A lysine on a helix of the target, a DUF3037 domain-containing protein from Bacillaceae, meets the binder in two ways: it offers a surface for packing, and it takes part in backbone hydrogen bonds. The binder is a helical miniprotein of 76 residues. All structures and outcomes described here come from computation, and no affinity has been measured.

Target sequence: MESRKECWYSVVRYSANELAGEVINVGVLLHTIGDKVNTKFLLLEEHSPKIKAISKSQVDLNIYKSFKDSLEYYLSKSVDNILGEVGEVVIGTPLVDDFLEKLFDHYKDKKLSLTRPTFSLSSDPDTLFSRLFETYIGEKYLLSDHKQVSVKKYLKELFEERKLLNKKVAHDFTLTPIKDLDNIKINIDFGYKNGVWNYMQTIPNLSGPAKNTEWFAKTKFMFDNLDKDAKVHLMYRSSDFTDEKEFFNVINYFSGLDSTRIFKFDLDDKFKVSELCNVIERDAHDIDELLIS

Starting binder: PTEFERDFQELFRRVQRVEEMYENGDPLDDTLEEFFEFLEFFIQVFMKFPINKETIKDYLEVLERIRFLNYLLLFQ

The predicted pose of the binder on its target:
């Protein structure tokens, strides 16, 4: 007999036109308390037929995307147990059972809002989550099979499984690219050294325009100031993008800066992923042989 | 003034305009549209000019204002 876990759930709603009373359900959040603290979430993408039906212009879609991406970014940090970094507002902690109540209070009067959390006991939170989504939103409004796990988390788990993480692949480290400016740092998602450093930077998906702009600026700064011998691999999943033109514009811009050291890497290509792991396992230096303090 | 100086003067003017729209209580949709147009222009400036020791302070100031506006418009 499987033990039941304490769960709280909220429905995410979006107010497209307050004067017309046009409020629709766009997603579900599930916070499970038990042996592990877990927050699951799924929100409709801006290209969903449900979102398009209530949008009068591209500006309306961008507004929805901005609110959706901001909430998803915050929730993604809570899943990784990383909150309040770099001046971010801490609304609540996922370690405490009032987490969704705090989110509800924070978003109460915003265009993107939550319903008051509802308690439920479940022996299978994943099935509960799927049932809630079908009930309140409907799976027919999902456009494609999107992975819930960020590219960064996917790669971390991949390298852990292959016993490469923290052995041949360094994770979440910083560089200080301008000699006299110690307070200006670049975060590197993953890296290995084979003659030269190979940095693997994940391209964020589903971030709002401001977060995309920040990532773009940080990435440009990295390329302008990074050691010219270092190689950079832009890691992405082609299945995460519904607008190929926007995707190609960003990737092509960076590749065009220096095609001899900036490379694209599609993680949906399983053969290439396996080959990458094999190359790192064979050819990369052990991290403890590198003078990293 | 150099092309860099002219473009950054325009960046500061545009971000100030978004900040003023927020402070004046302008409709959120209008303020966000202006913010998105500013972000597009900011990317164009990045495409033209390197980020180095001489320019990094100006870039960081604009980035901090972007972070603050994003917080005000979408979180607060």
């Amino acid at each position: 007999m499987e033990s039941r876990k304490e769960c709280w759930y909220s429905v995410v709603r979006y107010s497209a036109n307050e004067l017309a009373g046009e409020v629709i359900n766009v997603g579900v959040l599930l916070h499970t308390i038990g042996d592990k603290v877990n927050t699951k979430f799924l929100l409709l993408e801006e290209h969903s037929p449900k979102i398009k039906a209530i949008s009068k212009s591209q500006v309306d879609l961008n507004i929805y995307k901005s609110f959706k991406d901001s909430l998803e970014y915050y929730l993604s940090k809570s899943v990784d147990n990383i909150l309040g970094e770099v001046g971010e507002v801490v609304i609540g902690t996922p370690l405490v059972d009032d987490f969704l109540e705090k989110l509800f209070d924070h978003y109460k009067d915003k265009k993107l809002s939550l319903t008051r959390p509802t308690f439920s006991l479940s022996s299978d939170p994943d099935t509960l989550f799927s049932r809630l989504f079908e009930t309140y939103i409907g799976e027919k409004y999902l456009l494609s099979d999107h992975k819930q796990v960020s590219v960064k988390k996917y790669l971390k788990e991949l390298f852990e499984e292959r016993k490469l993480l923290n052995k041949k692949v360094a994770h979440d480290f910083t560089l200080t690219p301008i000699k006299d400016l110690d307070n200006i740092k670049i975060n590197i998602d993953f890296g290995y050294k084979n003659g030269v450093w190979n940095y693997m930077q994940t391209i964020p998906n589903l971030s709002g325009p401001a977060k995309n702009t920040e990532w773009f600026a940080k990435t440009k700064f990295m390329f302008d100031n990074l050691d010219k011998d270092a190689k950079v691999h832009l890691m992405y999943r082609s299945s995460d993008f519904t607008d190929e033109k926007e995707f190609f514009n960003v990737i092509n811009y960076f590749s065009g800066l220096d095609s001899t050291r900036i490379f694209k890497f599609d993680l949906d290509d399983k053969f290439k992923v396996s080959e990458l792991c094999n190359v790192i396992e064979r050819d990369a230096h052990d991290i403890d042989e590198l003078l990293i303090s | 003034p150099t092309e860099f100086e002219r473009d950054f003067q325009e960046l500061f003017r545009r971000v100030q305009r978004v900040e003023e729209m927020y402070e004046n209580g302008d409709p959120l949709d209008d303020t966000l549209e202006e913010f998105f147009e500013f972000l597009e222009f900011f990317i164009q400036v990045f495409m033209k000019f390197p980020i180095n020791k001489e320019t990094i302070k100006d870039y960081l100031e604009v980035l901090e204002r972007i972070r603050f506006l994003n917080y005000l418009l979408l979180f607060q």

That lysine, Lys220, lies in a helical stretch of the target running from Pro209 to Asn225. A second helical patch includes Val59, Ile63, Ser66 and Phe67. The binder covers these surfaces with its second and third helices and the loop between them. Each candidate is made from the current lead and ranked against it, beginning with the starting design.

E33Y, in the binder's second helix, makes predicted affinity fall sharply. Glu33 rests against target Val59, whereas the tyrosine version cannot be placed reliably on the target. A bulky ring may fit poorly here.

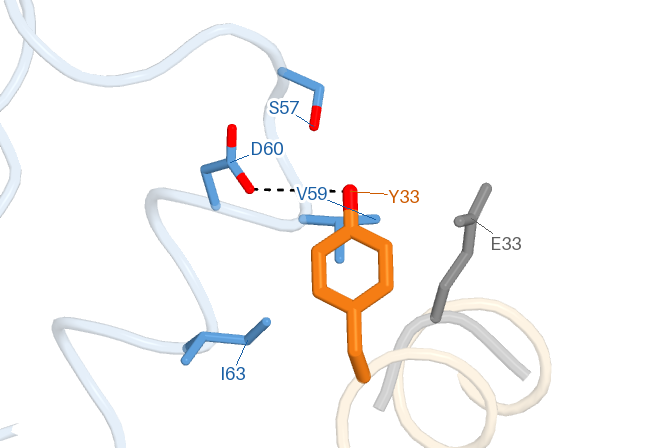
E33Y near target Val59, Asp60 and Ile63, with the old side chain in gray, the new one in orange and target residues in blue. Each close-up shows one of several predicted models, with close polar atoms joined by dashes; the discussion ignores those that don't recur across predictions.

E33R is expected to give a much weaker binder as well. Arginine might seem a good partner for nearby target Asp60, yet no dependable complex emerges. Both replacements add bulk and remove a negative charge, so either property could matter.

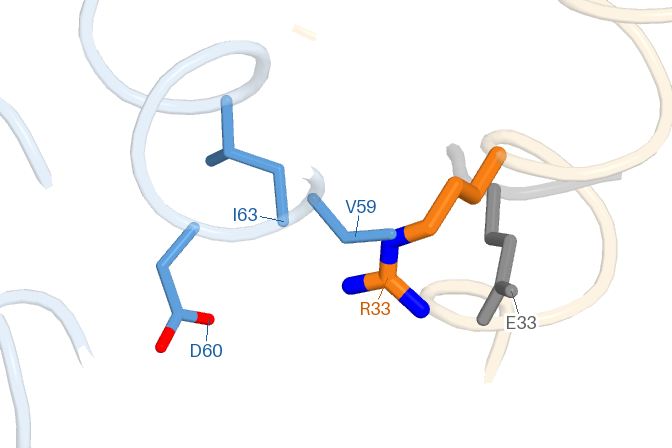
E33R laid onto the lead's pose, beside target Val59, Asp60 and Ile63.

For F46Y, late in the second helix, the predicted effect is strongly negative. Binder Phe46 lies against target Ala217 and Lys220 and makes a backbone hydrogen bond to the lysine. With tyrosine the binding mode becomes uncertain, perhaps because the added hydroxyl has neither room nor a polar partner.

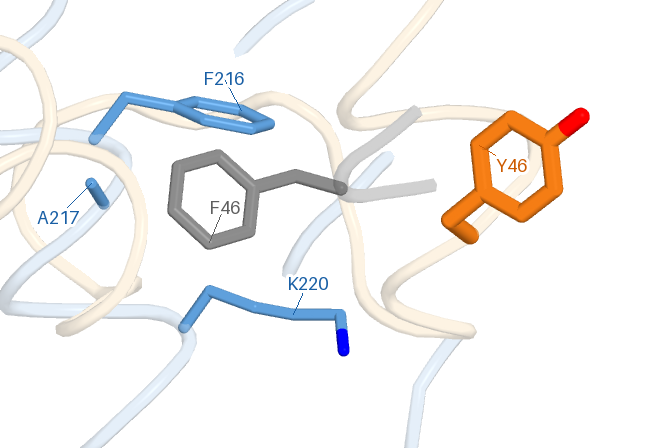
F46Y superimposed on the lead's pose, with target Phe216, Ala217 and Lys220.

With L74F, in the third helix, predicted affinity rises substantially. Phenylalanine keeps the leucine's contacts with target Ser66 and Phe67 and adds a backbone hydrogen bond to Ser70. Binder Leu28 loses touch with target Phe67, but binder Phe42, Ile43 and Leu63 gain contacts with target Ala217, Thr213 and Glu214, respectively. The broad ring plausibly fills this patch better and helps seat both helices. This candidate becomes the current lead.

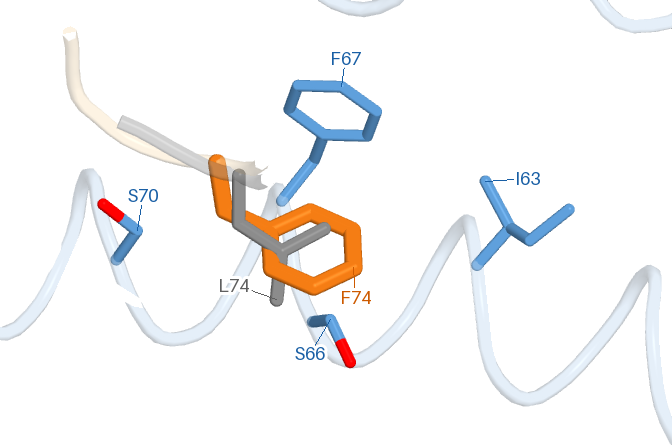
L74F among target Ile63, Ser66, Phe67 and Ser70.

F49H, in the connecting loop, has a large negative predicted effect. Binder Phe49 makes a backbone hydrogen bond to target Lys220, while histidine holds no consistent contact and the binder shifts. New interactions form, including a salt bridge from binder Glu64 to target Lys77, but binder Asp29 and Leu32 part from target Lys111 and Ile63. The phenyl ring may serve to shape the loop.

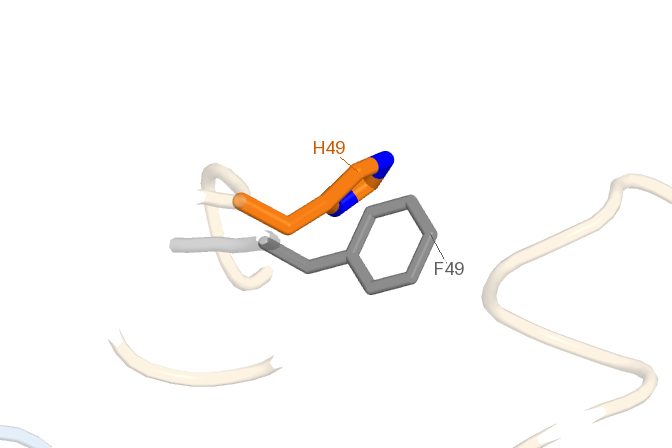
F49H with the lead laid onto the candidate's pose and no target residue near enough to draw.

M47L, at the end of the second helix, is expected to bind far more weakly. Leucine still touches target Tyr253 but lacks the methionine's backbone hydrogen bond to it. The bond from binder Phe46 to target Lys220 also disappears, as do the contacts that binder Phe42 and Ile43 gained with L74F. A shorter, branched side chain may disturb how this helix end sits.

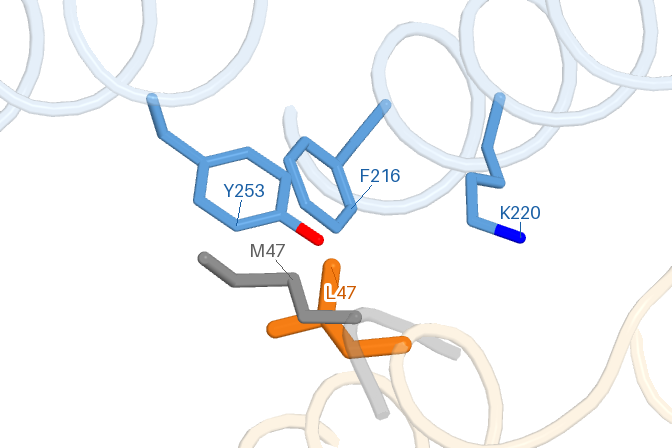
M47L beside target Phe216, Lys220 and Tyr253.

Predicted affinity rises with F46I. Isoleucine preserves the contacts with target Phe216, Ala217 and Lys220, including the backbone hydrogen bond, while binder Phe42 loses target Ala217. These contacts do not explain the gain, although the tyrosine result is consistent with a preference for a compact, nonpolar group. The current lead now carries F46I/L74F.

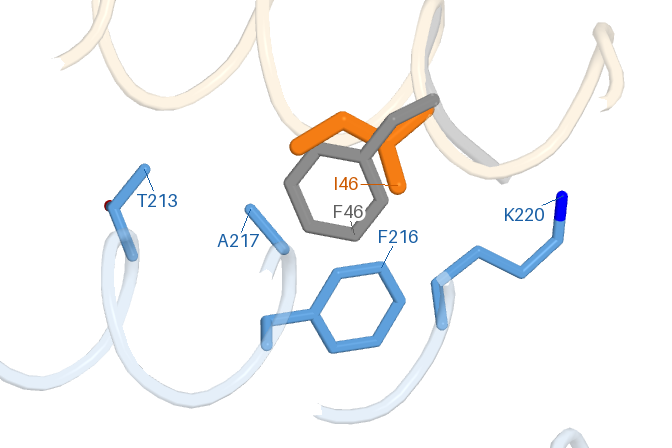
F46I with target Thr213, Phe216, Ala217 and Lys220.

The loop replacement N52E sends predicted affinity steeply down. Binder Asn52 only grazes target Ile178 and Asn225, yet the glutamate version has no trustworthy placement. Such light contacts hardly account for the loss, so the asparagine may instead support the turn into the third helix.

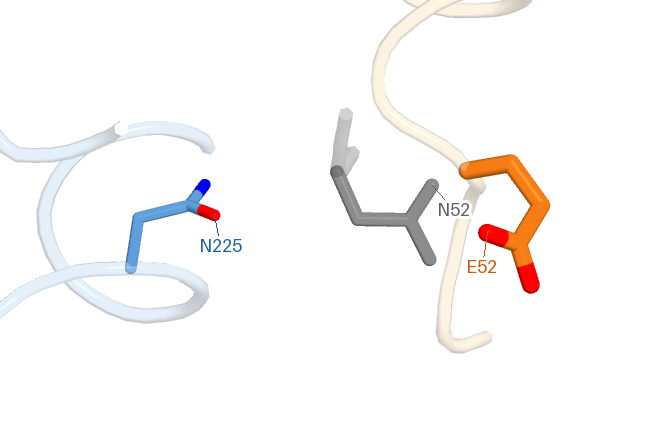
N52E overlaid on the lead's pose, near target Asn225.

I51E, one position earlier, is expected to be a far weaker binder. Binder Ile51 nestles against target Lys220 and Phe221 and makes backbone hydrogen bonds to Asp224 and Asn225. Glutamate leaves the complex unresolved, probably because a charge is costly where a hydrocarbon side chain covered an aromatic ring.

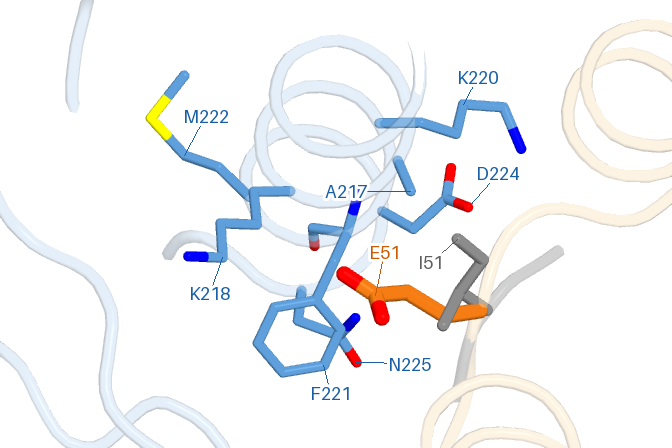
I51E laid onto the lead's pose, with target residues including Lys220, Phe221, Asp224 and Asn225.

I56V, in the third helix, leaves predicted affinity about level. Valine reaches target Ile184 and Phe221 just as isoleucine does, and binder Tyr71 picks up target Gly87. The extra carbon seems dispensable, but the current lead keeps Ile56.

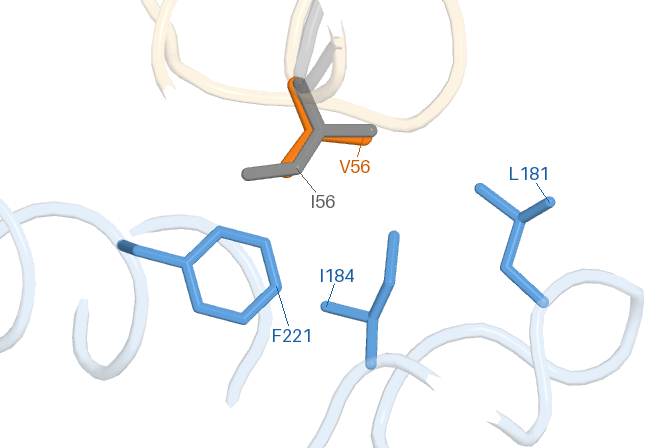
I56V next to target Leu181, Ile184 and Phe221.

At the binder's C-terminus, Q76G has an essentially neutral predicted effect. Both residues make a backbone hydrogen bond to target Lys110, an interaction that apparently needs no glutamine side chain. The replacement is not carried forward.

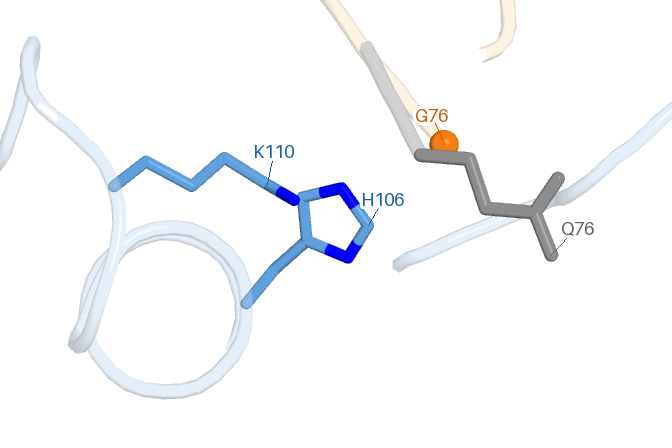
Q76G with target His106 and Lys110.

L39I, midway along the second helix, is expected to bind about as well as the current lead. Isoleucine retains target Pro209 and Thr213, but both it and binder Phe35 lose contact with target Ala210. The patch appears to tolerate a change in branching, and Leu39 stays in the binder.

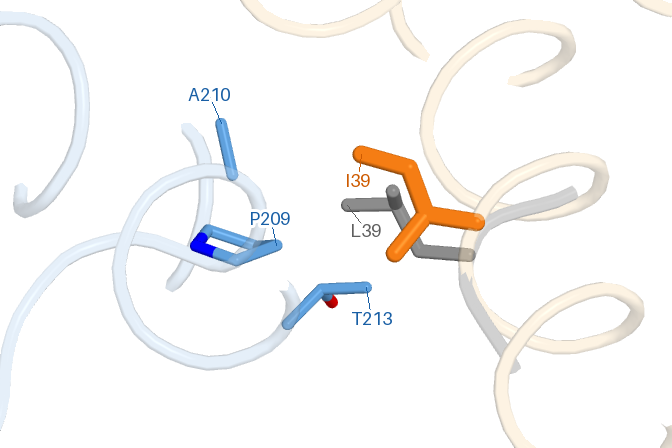
L39I alongside target Pro209, Ala210 and Thr213.

Back in the loop, F49W lowers predicted affinity greatly. The lead's backbone hydrogen bond to target Lys220 gives way to a complex too uncertain to interpret. Since neither the more polar histidine nor the larger tryptophan substitutes, the loop seems to need phenylalanine's particular size and character.

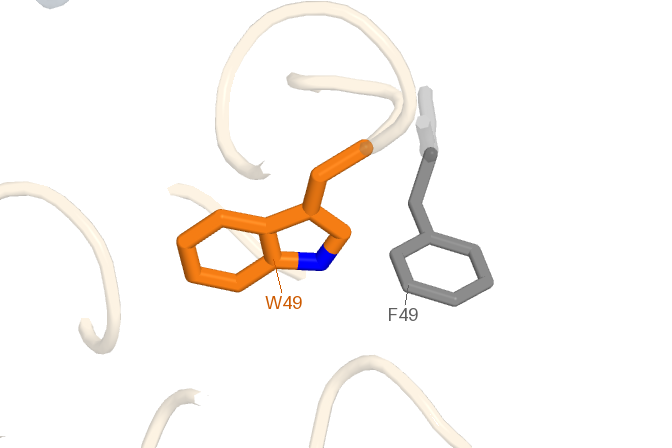
F49W superimposed on the lead's pose, with no target residue within drawing range.

M47K makes little difference to predicted affinity. Lysine lies against target Phe216 and Tyr253 as methionine does, though without the backbone hydrogen bond to Tyr253. Losing that bond is therefore unlikely to explain M47L by itself. A long, flexible, unbranched chain may matter more, bearing in mind that the two candidates come from different leads. The binder retains Met47.

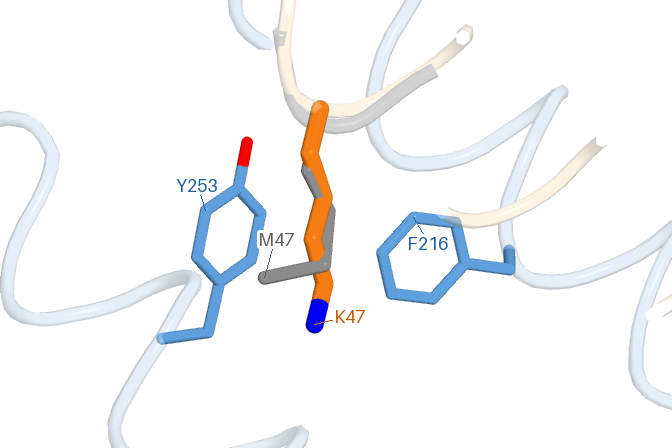
M47K beside target Phe216 and Tyr253.

For L32A, in the second helix, the predicted effect is positive. Alanine still touches target Ile63, binder Phe74 now reaches that residue too, and binder Leu28 regains target Phe67. Trimming the side chain may let its neighbours settle closer, apparently outweighing a new approach between the negative charges of binder Asp29 and target Asp60. L32A joins the current lead.

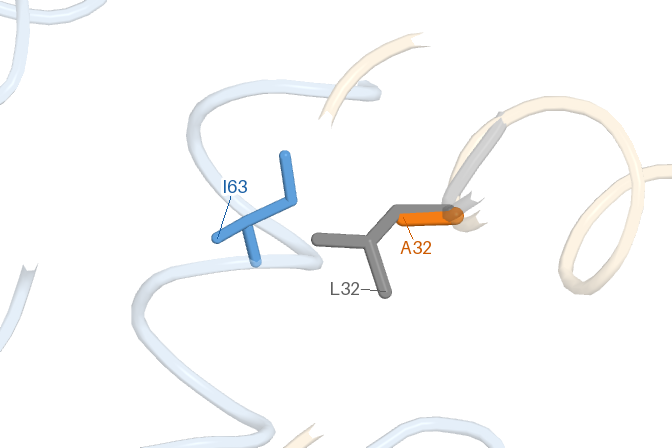
L32A and target Ile63.

With F36Y, one helical turn further on, predicted affinity hardly moves. Binder Phe36 contacts target Val59, Asn62, Ile63 and Pro209. Tyrosine gives up Val59 but forms hydrogen bonds with target Ser66 and the backbone of Asn62 and Ile63, while binder Asp29 gains contact with Ile63. The new bonds may only repay the cost of taking the hydroxyl out of water, and Phe36 is kept.

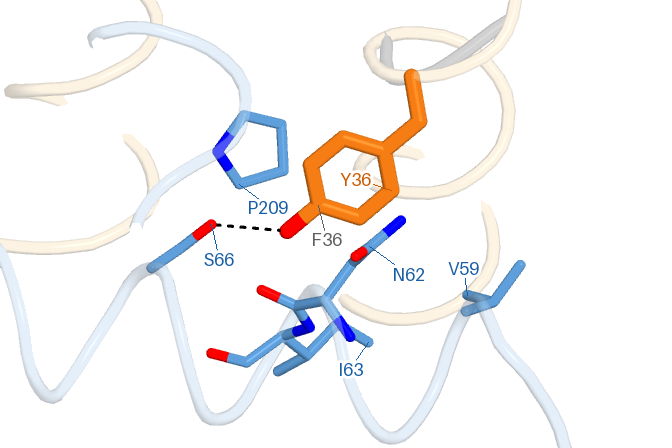
F36Y among target Val59, Asn62, Ile63, Ser66 and Pro209.

The best design in the series carries L32A/F46I/L74F. Its interface is modelled with confidence, and it is expected to be a much stronger binder than the starting design.

Final binder: PTEFERDFQELFRRVQRVEEMYENGDPLDDTAEEFFEFLEFFIQVIMKFPINKETIKDYLEVLERIRFLNYLLFFQ

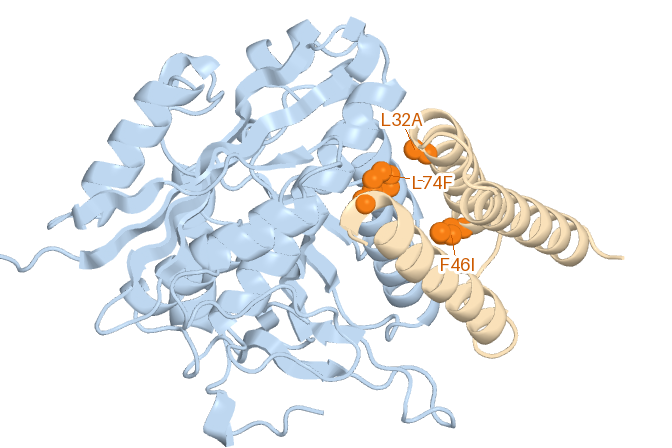
The whole final complex, with the target in pale blue, the binder in pale orange and side chains that differ from the start as orange spheres.

The predictions favor a largely nonpolar binder face spanning both target patches. Around target Ile63, Ser66 and Phe67, they prefer a phenyl ring at binder position 74 and a small side chain at 32, with either phenylalanine or tyrosine at 36. Around target Phe216, Lys220 and Phe221, they favor a compact hydrophobic residue at binder position 46, a long unbranched one at 47 and isoleucine at 51, together with backbone hydrogen bonds to target Lys220, Asp224 and Asn225. Salt bridges from binder Asp29, Lys53 and Arg67 to target Lys111, Asp180 and Glu214 complete the modelled interface, though no candidate tests them directly.

Binder positions 39 and 56 accept a similar aliphatic residue, and 76 accepts glycine. The predictions argue against tyrosine at 46, leucine at 47 and glutamate at 51 or 52. They also favor keeping binder Glu33, Phe49 and Asn52, where every replacement tried is costly even though these residues touch little of the target.